A minibinder against the orange carotenoid protein N-terminal domain fold

The binder covered a mostly helical surface on a cyanobacterial OCP N-terminal domain-containing protein. Alanines and larger hydrophobic residues formed much of this patch, with asparagines, a histidine and an arginine along one side.

Target sequence: MTAIDVRLQFEQAVESFESVDVDCKIAVLWQIYDTLGQAFAAIAPVALFSQAVQQLLGQIQQVDRNDQSAILRDILAGADTRFSQAYQNLNGNMKLAFWHRLFNLMPANRLPLTACQDGSATTKALLARINTMGLNERLHFLRRVVG

Starting binder, a 90-residue helical protein: SEEEETAELEAIVKDAMQDEIYGELLDEAEEDLENLLKEMKKKGKSKKKIKIVEELIKLLKKMKKAFKKKDVKEFVKYYKKYKKALKKLQ

All structures and effects here came from prediction, and none was checked by experiment. Each variant was built on the baseline, the best design up to that point, and compared with it. Mutations are always in the binder.

The first variant was L25->E. In the binder's second helix, L25 lay against target N93 and hydrogen-bonded to it through the backbone. The mutation was predicted to be deleterious. No reliable binding geometry emerged, perhaps because a carboxylate was costly to bury here.

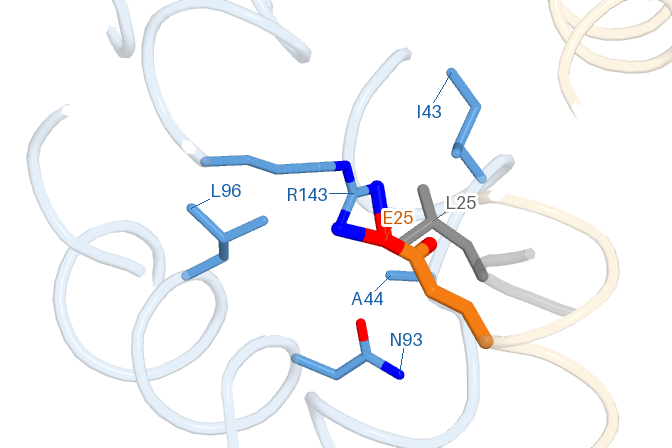
L25->E near target I43, N93 and R143, with the old side chain gray, the new one orange and target residues blue. The close-ups each come from a single predicted structure, whose polar contacts are dashed; a bond that most other predictions lack is treated as absent in the text.

A29->L enlarged an alanine that rested on target V46, one turn along the helix. It came out behind in the prediction. The binder's placement became uncertain, and leucine may have been too long for the gap.

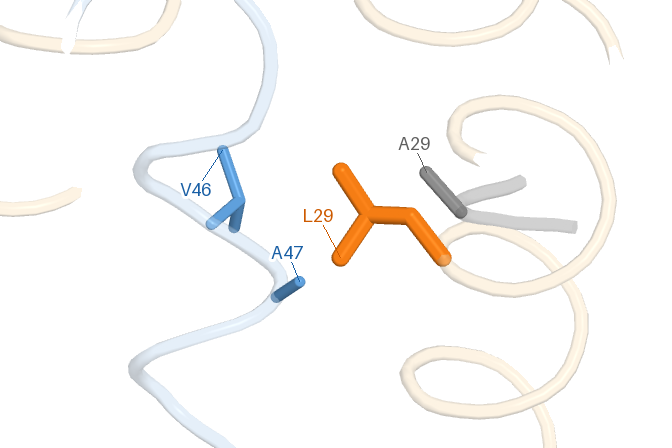
A29->L beside target V46 and A47.

I21->V shortened a side chain that touched target L139, H140 and R143. The predicted effect was negative. The complex could not be modelled with confidence, suggesting that the lost carbon mattered in this setting.

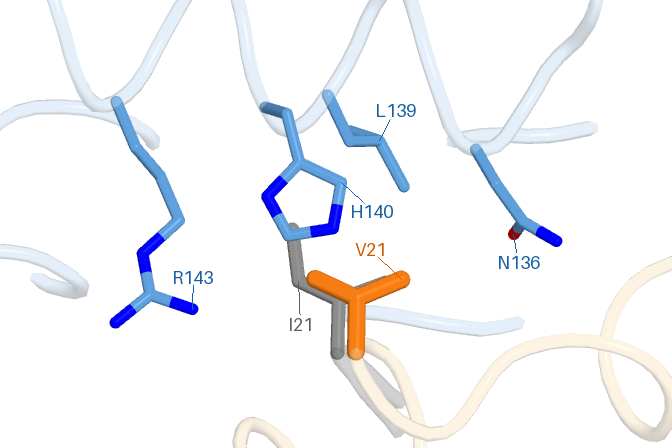
I21->V with target N136, L139, H140 and R143.

D19->G/I21->V repeated that mutation and also removed a loop aspartate that touched target N136 and hydrogen-bonded to H140. The pair was predicted to be neutral, and the baseline stayed. G19 only grazed N136, while V21 kept L139 and H140 but lost R143. Glycine apparently offset the cost of valine.

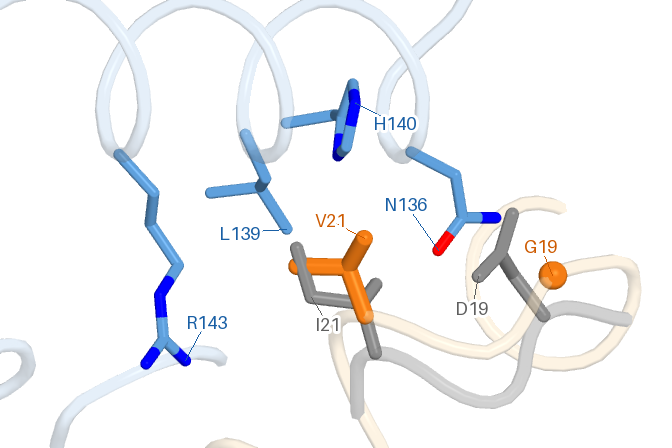
D19->G/I21->V with target N136, L139, H140 and R143.

Y22->F/A29->V altered the tyrosine lying against target I43, L135, N136 and L139, along with the alanine on V46. This variant was predicted to impair binding. It gave no dependable arrangement, and neither mutation could be blamed individually.

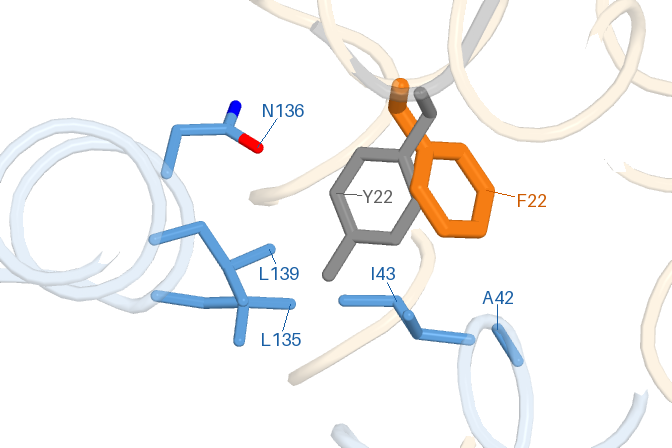
Y22->F near target A42, I43, L135, N136 and L139.

I21->A cut the side chain facing target L139, H140 and R143 down to a methyl group. It was predicted to be damaging. The binder found no convincing position, plausibly because alanine covered too little of that surface.

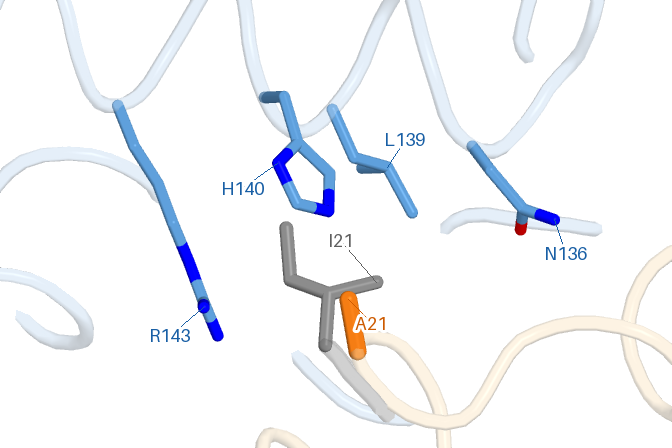
I21->A with target N136, L139, H140 and R143.

D32->H replaced a second-helix aspartate that hydrogen-bonded to target N91 and touched M94. Histidine was predicted to be tolerated, with no gain to carry forward. It leaned on target V46 instead, while binder L25 lost its hydrogen bond to N93 and binder E28 its salt bridge to R143. The new packing may have balanced those losses.

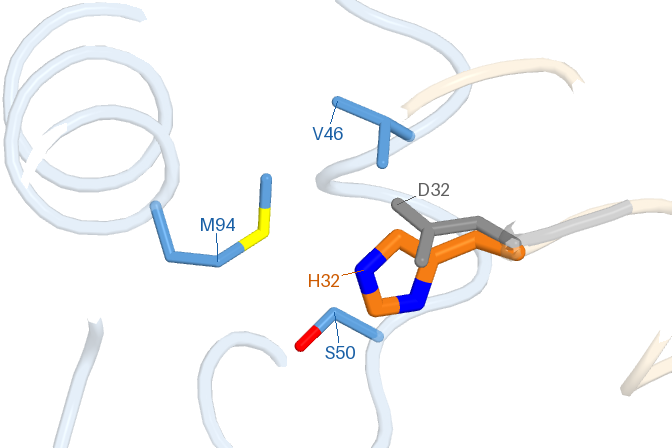
D32->H near target V46, S50 and M94, with the old binder laid onto the new pose.

L25->K/A29->G changed the residues touching target N93 and V46, respectively. The combination came out behind in the prediction. Its placement was unreliable; a charge near target R143 or a helix-weakening glycine could each have contributed.

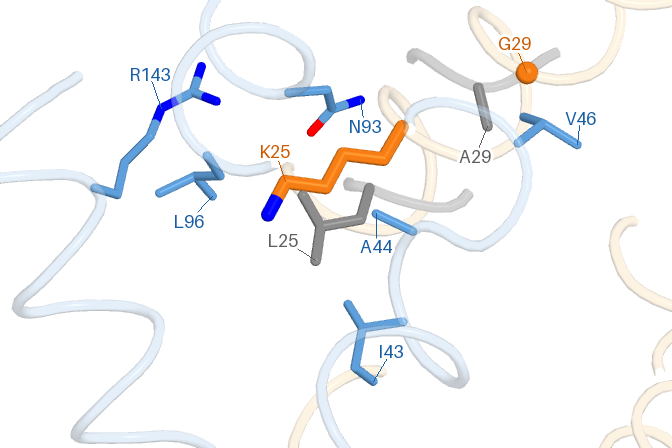
L25->K/A29->G near target I43, V46, N93 and R143.

Y22->F/L25->I revisited the tyrosine spanning target I43, L135, N136 and L139, and the leucine against N93. It was predicted to improve binding and became the baseline. F22 retained only I43, while I25 kept the backbone bond to N93 and reached L139. Binder Q90 also met target F49. The hydrophobic pair may have fitted better together, though neither mutation was tested alone.

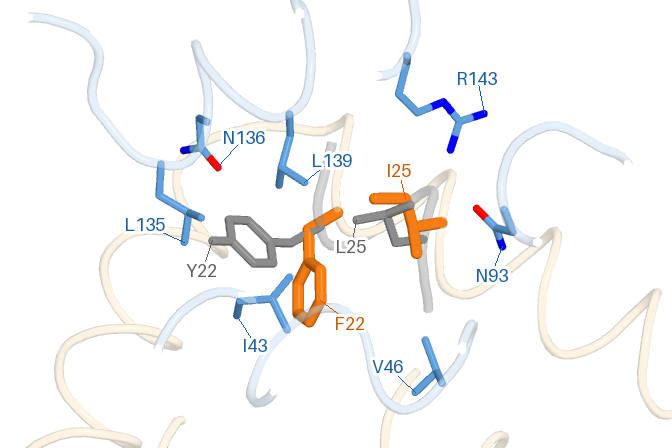
Y22->F/L25->I near target I43, N93, L135 and L139.

I21->E put an acid in place of the isoleucine against target L139, H140 and R143. The predicted effect was strongly negative. No trustworthy complex formed, so in this background the nearby arginine apparently did not make up for losing a hydrophobic side chain.

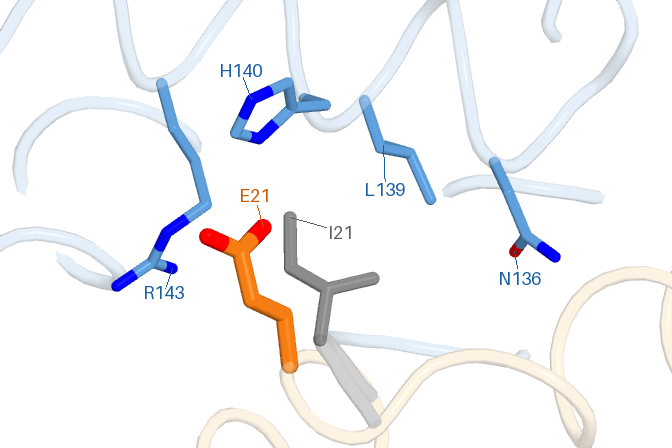
I21->E with target N136, L139, H140 and R143.

D32->I exchanged the aspartate that bonded to target N91 and touched M94 for a hydrocarbon side chain. It was predicted to be highly damaging. The binder's position was left unresolved. Unlike aspartate or histidine, isoleucine has no side-chain hydrogen-bonding group, which may matter beside these asparagines.

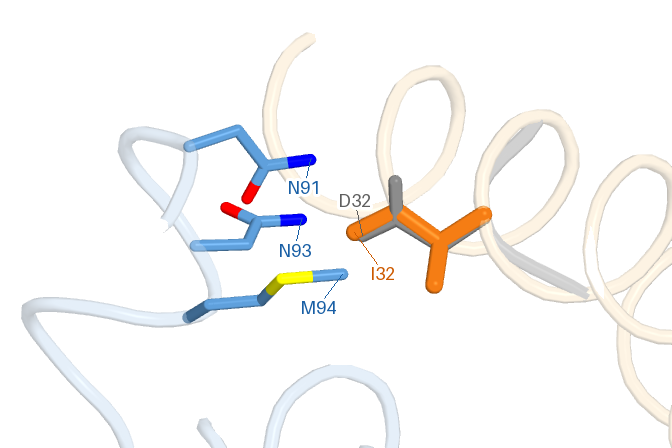
D32->I near target N91, N93 and M94, with the variant laid onto the earlier design's pose.

D19->G was next tried alone, removing the aspartate that touched target N136 and bonded to H140. It was predicted to be beneficial and was kept. G19 made only marginal contact with N136, but binder E28 gained contact with target N91 and a hydrogen bond to the G92 backbone, and binder K83 reached P45. A more flexible loop may have let the helices settle.

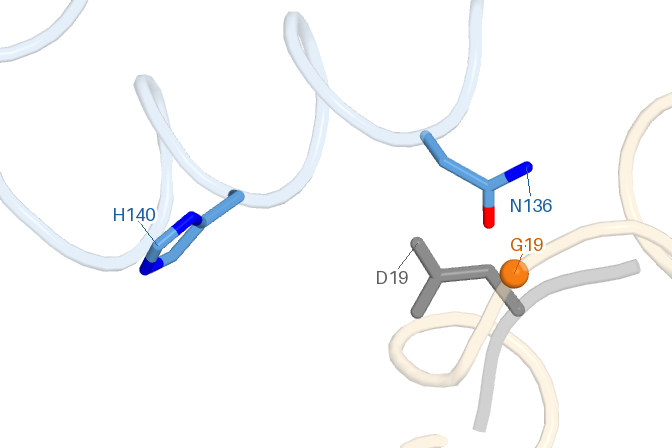
D19->G beside target N136 and H140.

L89->A trimmed a leucine that sat against target F49 at the end of the binder's fourth helix. It came out far ahead in the prediction and became the baseline. A89 still touched F49, but the binder shifted. Its L9 reached target Q38 and its I21 gained a backbone hydrogen bond to N136, while F22 left I43. The smaller side chain probably allowed a better overall seating.

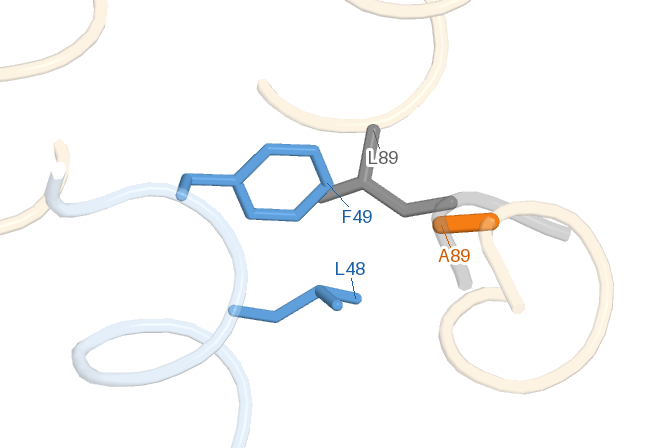
L89->A beside target L48 and F49, with the old binder laid onto the new pose.

I12->F/L36->F enlarged a first-helix residue on target A39 and a second-helix residue on F49 and S50. The pair was predicted to be strongly deleterious. F12 spread across A39, A42, I43 and L135, whereas F36 kept only F49. Binder L9 lost Q38 and binder I21 lost R143. Despite its wider reach, the added bulk may have disturbed the fit, with either ring possibly responsible.

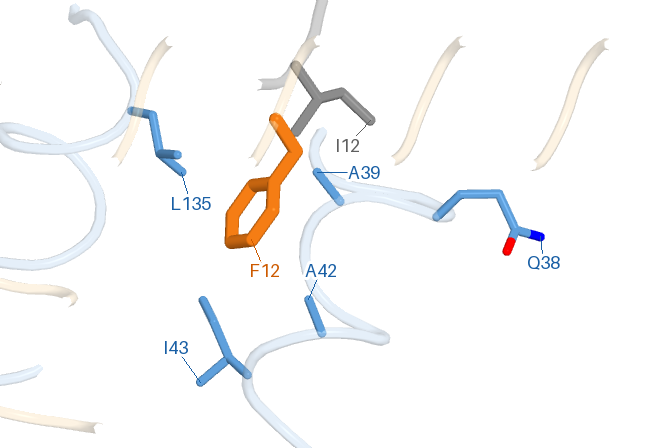
I12->F among target Q38, A39, A42, I43 and L135.

I21->E/A29->V combined two mutations seen earlier. By then I21 touched target N136, L139, H140 and R143, while A29 only brushed A42, I43, V46 and N93. The variant was predicted to be advantageous, and both mutations were carried forward. E21 kept the isoleucine's contacts and added a salt bridge to R143, and V29 nestled against I43 and V46. Both had appeared in losing variants before, so the shifted seating, or their pairing, probably made the difference.

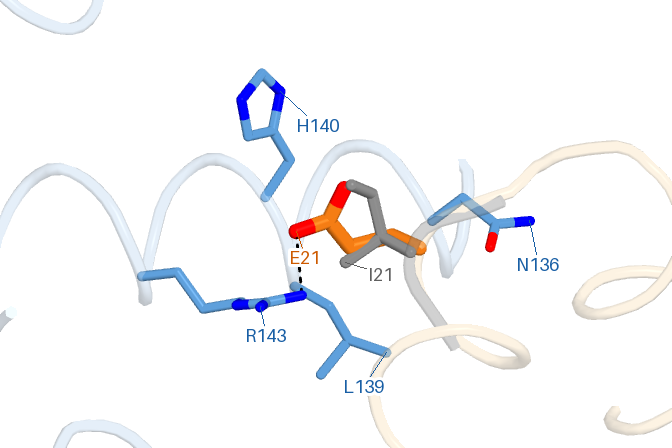
I21->E with target N136, L139, H140 and R143.

E21->I reverted just the glutamate, which lay along target N136, L139 and H140 and paired with R143. The reversal was predicted to impair binding and was dropped. Isoleucine touched the same residues without the salt bridge, although binder E24 picked one up with R143. Binder E8 also lost its hydrogen bond to Q38. With V29 present, glutamate thus appeared to earn its place.

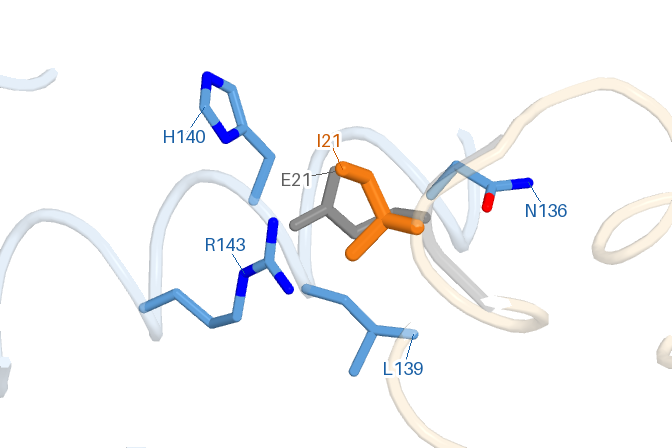
E21->I with target N136, L139, H140 and R143.

E21->V/E28->S removed two acids that formed salt bridges with target R143, with E28 also bonding to N93. The predicted effect was neutral, and the baseline stood. V21 kept N136, L139 and H140, S28 preserved the bond to N93, and binder E24 paired with R143. That substitute bridge may have helped, but it also formed with I21, so the contacts did not fully explain the result.

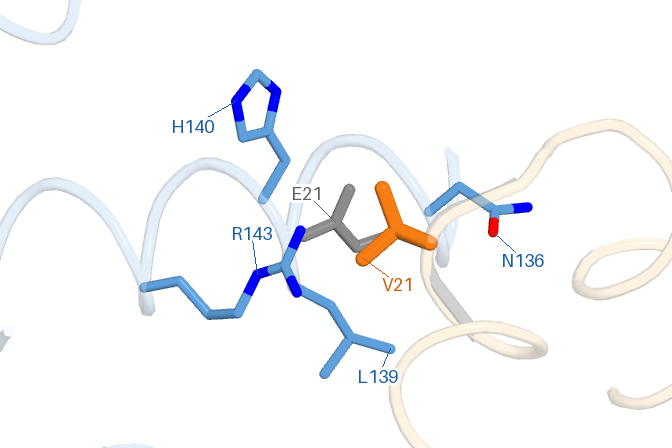
E21->V with target N136, L139, H140 and R143.

The best design overall carried D19->G/I21->E/Y22->F/L25->I/A29->V/L89->A. It came out far ahead of the start in the prediction, with a confidently modelled interface.

Final sequence: SEEEETAELEAIVKDAMQGEEFGEILDEVEEDLENLLKEMKKKGKSKKKIKIVEELIKLLKKMKKAFKKKDVKEFVKYYKKYKKALKKAQ

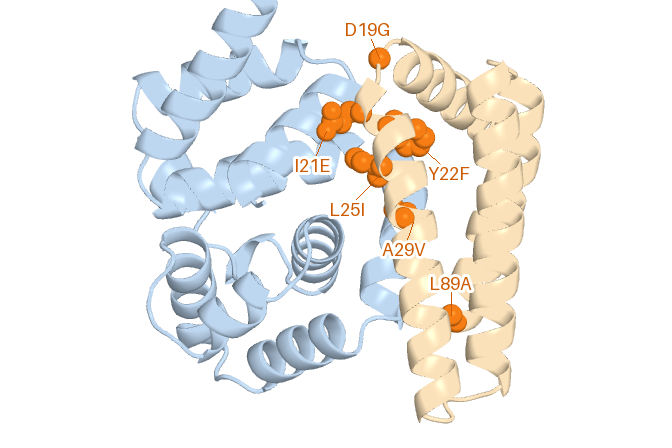
The final complex, with the target pale blue, the binder pale orange and the side chains that differ from the start as orange spheres.

For this target, the predictions favored a hydrophobic core of contacts from the binder's second helix. F22, I25 and V29 covered target A42, I43, V46 and L139, while L36, M40 and the third helix's V53 and L56 gathered around F49. The fourth helix's Y79 and Y82 lay over target A42 and bonded to its backbone. Small residues were preferred in two places: glycine in the loop at binder position 19, and alanine at 89 beside target F49.

Around that core, the predictions favored polar partners, with binder D32 for target N91 and N93, and an acid facing R143. Glutamate at binder position 21 helped only in the shifted complex with V29, and the E21/E28 pair could give way to valine and serine at no clear cost. The choices to avoid were those in the variants that fell behind: a charge at binder position 25, alanine at 21, leucine at 29, isoleucine at 32, and phenylalanines at 12 and 36 together.